# Nanobody substitutions against a Paenibacillus acetyltransferase

The target was a ribosomal-protein-alanine N-acetyltransferase from Paenibacillus, possibly a single domain of it. The site combined helices rich in acidic and aromatic residues with several strands and nearby loops.

Target sequence: MIELVLMNHEQYEAFRDQSAADYAAEKVAAGTWDAVDAERLATESFAKYLPQGKDTPGAYIYNIVDTAKQQIIGYIWLQISDAPAGKQAFLYDILIYEPYQGKGYGQATMKALDQVAIEEGAVKIGLHVFGHNLKALHVYEKAGYQITDYQMSKTLTL

Starting nanobody: EVQLVESGGGLVQPGRSLTLSCAASGFIVSLYRVGWYRQAPGKQRELVAAIHAGYTEYADSVKGRFTISRDNAKNSIYLQMNSLRPEDTALYYCAITESHFFMNRLYGQKTYWGQGTQVTVSS

All structures and binding changes here came from computation, not measurement. Numbering is sequential along each chain rather than by an antibody scheme, and substitutions always refer to the binder. Each design was built on the current lead, initially the starting nanobody.

## 1. F101I+Y107L

In CDR3, F101 sat among target F15, Y23, F46 and W77, while Y107 touched target Q101 and K135. The pair was predicted to impair binding severely. No reliable pose emerged, so neither lost ring could be blamed individually.

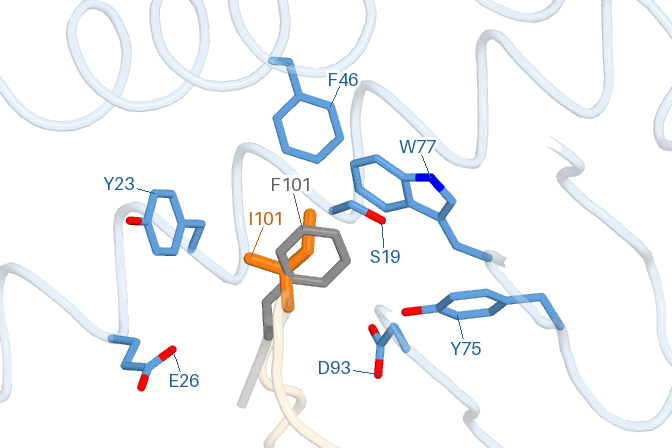
F101I near target Y23, F46 and W77, with the old side chain gray, the new one orange and target residues blue. These views use one predicted model apiece and draw its polar contacts as dashes; the text counts only contacts that most of the models share.

## 2. L31V+R105F

L31 in CDR1 rested on target A25 and E39, and R105 in CDR3 hydrogen-bonded through its backbone to target D93 and I94. The predicted effect was strongly negative. The complex was too uncertain to show why.

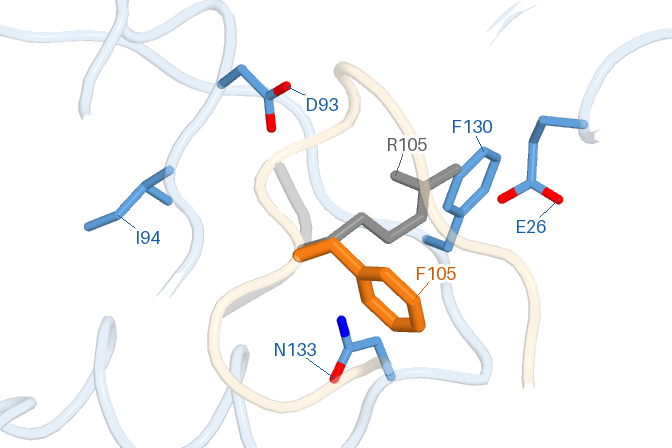
R105F with target D93, I94 and F130.

## 3. E98R

Binder E98 in CDR3 had no consistent target partner. Arginine was computed to be favorable, and this design became the current lead. R98 formed a salt bridge with target E26, suggesting that a positive charge suited this acidic helix better. Binder F101 also shifted toward target F130, H132 and N133.

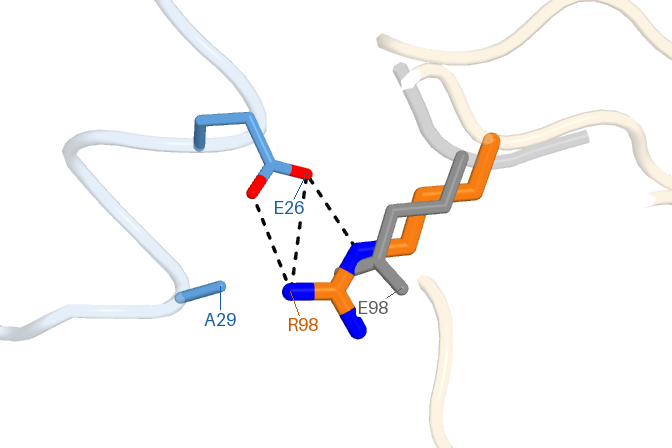
E98R beside target E26 and A29.

## 4. F101P

Binder F101 now lay against target F130, H132 and N133. Proline was predicted to impair binding. It contacted target S19, D22 and Y23 instead, and its small, backbone-constraining ring was probably a poor replacement for a broad aromatic surface.

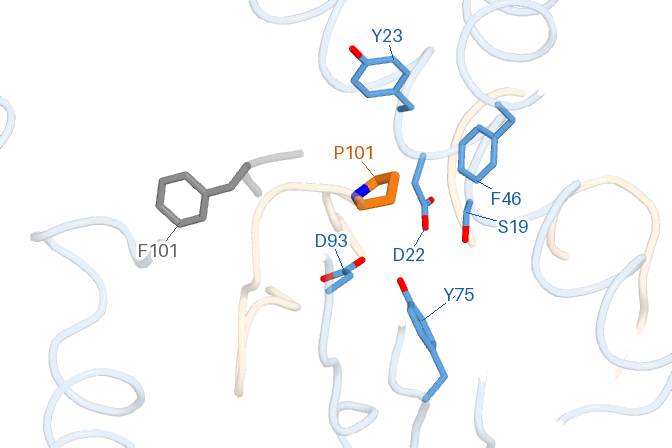
F101P near target S19, D22 and Y23, with the old binder overlaid on the new pose.

## 5. F101Y+Y107T

Binder F101 leaned on the loop around target F130, and Y107 covered target I96, Q101, K135 and V139. Together, the substitutions were computed to be highly unfavorable. The nanobody could not be placed reliably, and the added hydroxyl, the lost ring or both may have been responsible.

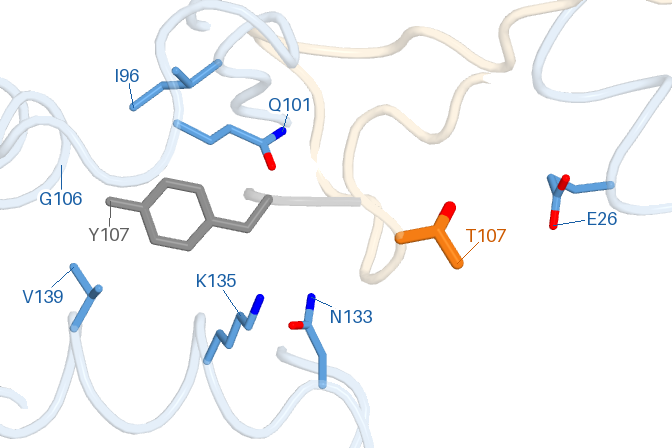
Y107T overlaid on the earlier pose, near target I96, Q101 and V139.

## 6. L31M+T111D

L31 touched target A25 and E39, while T111 in CDR3 hydrogen-bonded to target E98. A large negative effect was predicted, with no dependable pose. Aspartate might have repelled target E98, but its effect was not separated from the methionine's.

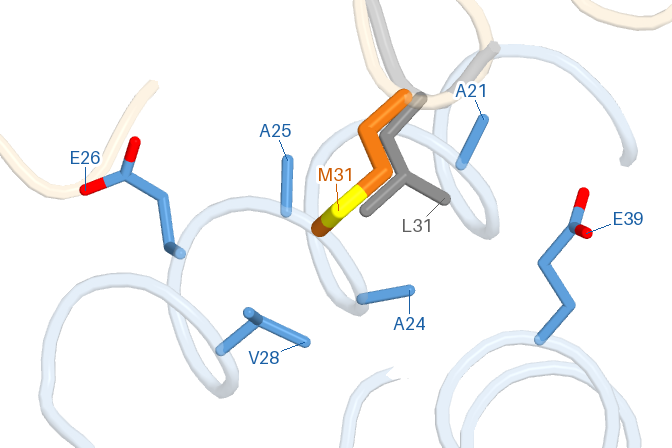
L31M overlaid on the earlier pose, near target A25 and E39.

## 7. L106I+Y107L

Binder L106 paired its backbone with target I94 and nestled against target I96, A136, V139 and Y140. Its neighbor Y107 shared part of that surface. This design was predicted to impair binding greatly and gave no trustworthy complex. Both replacements were hydrophobic, so shape may have mattered as well as hydrophobicity.

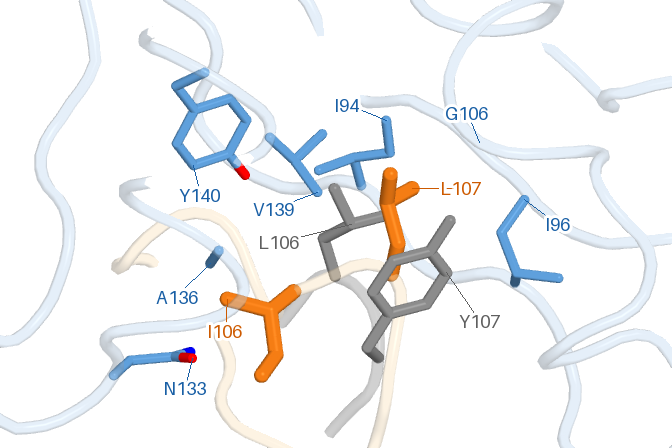
L106I+Y107L with target I94, I96, V139 and Y140.

## 8. R98Y+F102I

Binder R98 held the salt bridge to target E26, and F102 contacted target Y23, K27 and F130. The combination was computed to be very unfavorable, leaving the binding mode unresolved. It removed a charge pair and an aromatic ring at once, and either loss could have mattered.

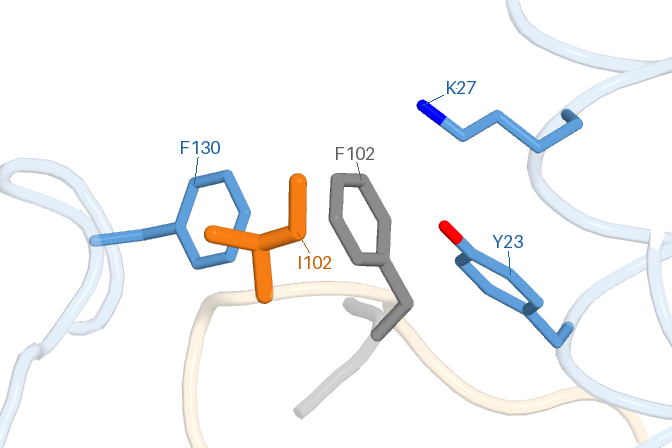
F102I overlaid on the earlier pose, with target Y23, K27 and F130.

## 9. Y55D+S99Y

Y55 in CDR2 lay on target A14 and hydrogen-bonded to target D17, while S99 in CDR3 grazed target D22, E26 and L95. The predicted effect was sharply negative. Without a credible pose, repulsion from target D17 and crowding by the new tyrosine remained only possibilities.

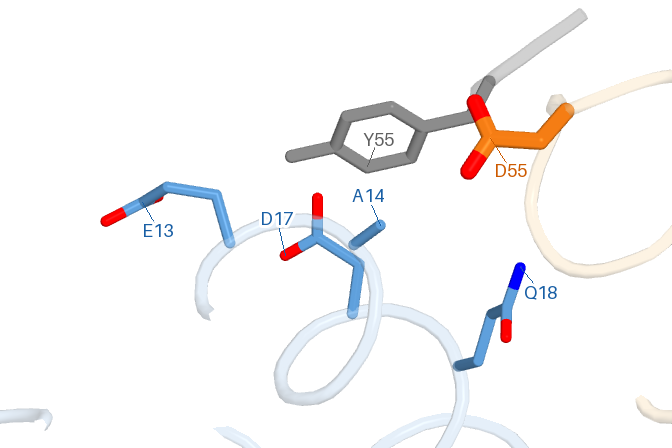
Y55D beside target E13, A14 and D17.

## 10. Y32N+R105Y

Y32 in CDR1 rested on target A25. Binder R105 now formed salt bridges with target D22 and D93 and hydrogen-bonded to target Y75. The pair was predicted to improve binding greatly and joined E98R in the current lead.

N32 only brushed target A25, while Y105 lay against target F130 and bonded through its backbone to target N133. Binder I28 gained contact with target V28, and binder H100 engaged target E26 as R98 lost its salt bridge. The benefit may have come from this wider rearrangement, and this design alone could not assign it to either substitution.

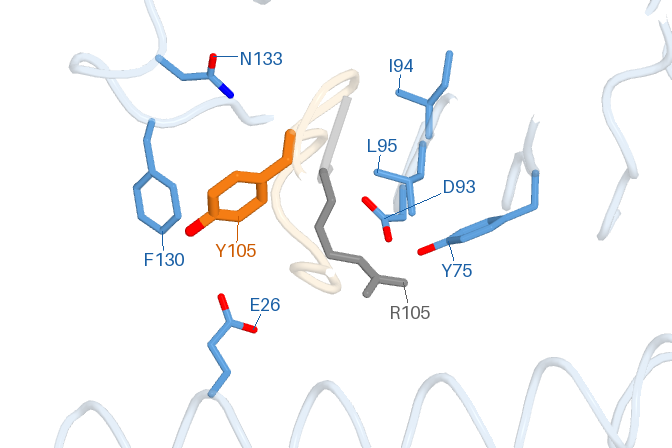
R105Y with target D93, F130 and N133.

## 11. S99G

Binder S99 made only glancing contact with target D22 and L95. Glycine was computed to be unfavorable. It still skimmed target D22, while binder M103 lost contact with target H128. Glycine allows more backbone conformations, so it may have loosened CDR3.

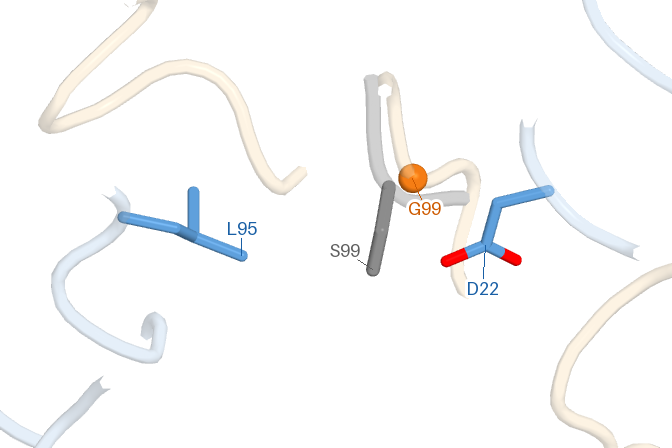
S99G near target D22 and L95.

## 12. N32Y

Binder N32 scarcely reached target A25. Restoring tyrosine was predicted to impair binding severely, and no reliable pose remained. Asparagine therefore mattered in this lead, although its sparse contacts did not explain why. Earlier leads had accommodated Y32 alongside R105, suggesting that its cost depended on the arrangement of CDR3.

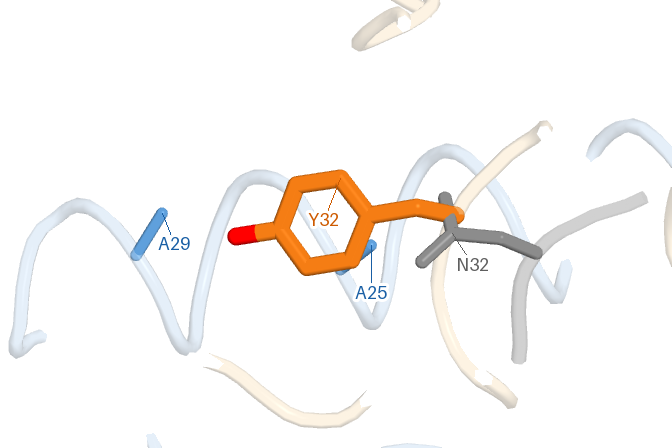
N32Y near target A25 and A29.

## 13. Y105R

Binder Y105 contacted target F130 and N133. The predicted effect of returning to arginine was negative. R105 regained salt bridges with target D22 and D93, but binder H100 lost target E26 and binder F101 lost target F15. The charge pairs may have come at the expense of neighboring residues' fit.

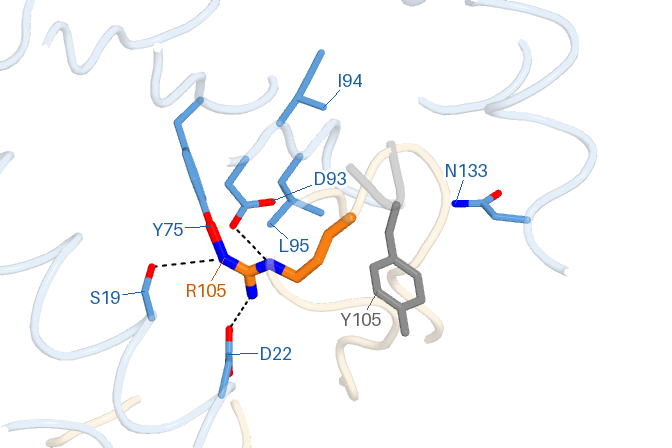
Y105R with target D22, Y75 and D93.

## 14. F101P+Y105R

In the current lead, F101 occupied the pocket lined by target F15, Y23, F46, Y75 and W77, and Y105 met target F130. Replacing both was computed to be strongly unfavorable. R105 again paired with target D22 and D93, but P101 reached only target D22 and Y23. The drop exceeded that of Y105R alone, consistent with an added cost from losing aromatic packing.

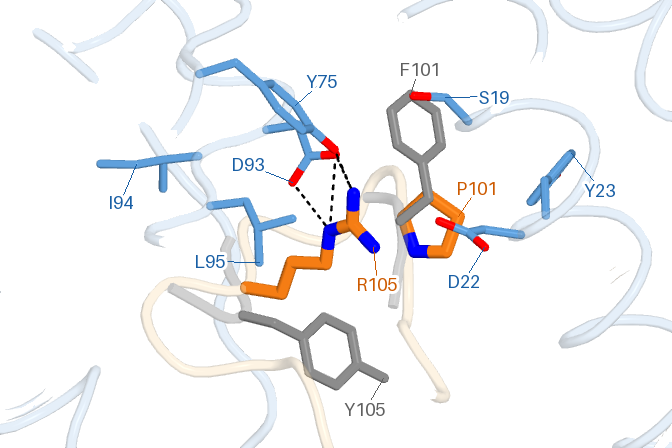
F101P+Y105R among target D22, Y23 and D93.

## 15. G54R+Y105R

G54 in CDR2 lacked a stable target contact, while Y105 sat against target F130. This design was predicted to impair binding. R54 formed a salt bridge with target D17 but also approached the like-charged target R16, and R105 made only faint contacts. The new bridge apparently did not make up for losing the tyrosine.

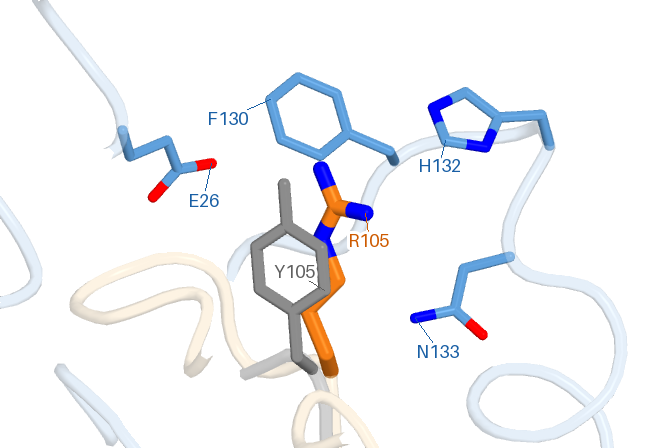
Y105R near target F130, H132 and N133.

## 16. H100V

Binder H100 lay against target E26 and hydrogen-bonded to it. Valine had a strongly negative predicted effect, with no convincing pose. Its side chain cannot hydrogen-bond, which probably made it a poor partner for the carboxylate.

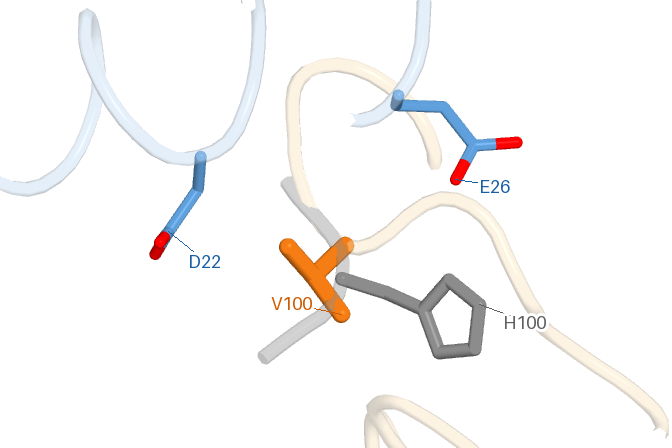
H100V beside target D22 and E26.

## What the target wants from a binder

The best design overall was design 10, carrying Y32N+E98R+R105Y, with far better predicted binding than the start and a confidently modelled interface.

Final sequence: EVQLVESGGGLVQPGRSLTLSCAASGFIVSLNRVGWYRQAPGKQRELVAAIHAGYTEYADSVKGRFTISRDNAKNSIYLQMNSLRPEDTALYYCAITRSHFFMNYLYGQKTYWGQGTQVTVSS

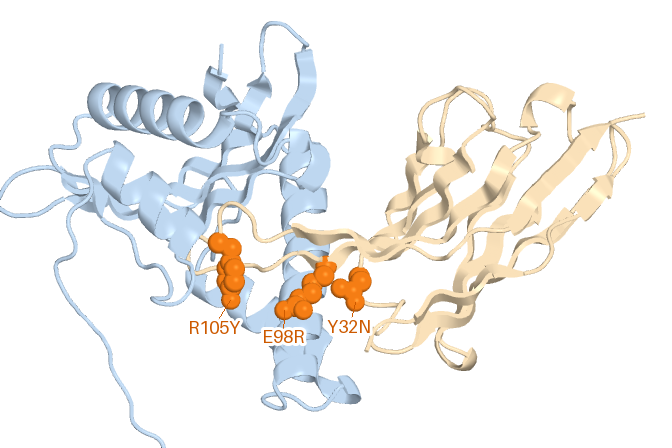
The final complex, with the target pale blue, the binder pale orange and side chains differing from the start as orange spheres.

The predictions favored an interface carried mainly by CDR3. Binder F101 and F102 supplied aromatic rings around target Y23 and W77, M103 and Y105 covered target F130, and L106 and Y107 fitted against target I96 and V139. Hydrogen bonds from binder N104 and the L106 backbone tied the loop to the target's strands.

Acidic patches were met by hydrogen-bonding side chains: binder H52, Y55, H100 and T111 paired with target D22, D17, E26 and E98, respectively. The predictions also preferred asparagine over tyrosine at binder position 32 alongside Y105, and arginine over glutamate at 98, although that salt bridge did not persist.

They argued against glycine at binder position 99, valine at 100, proline at 101 and a return to arginine at 105, even when it added salt bridges. Substitutions at 31, 54, 55, 102, 106, 107 and 111 appeared only in unfavorable pairs, so the individual needs of those positions remained less certain.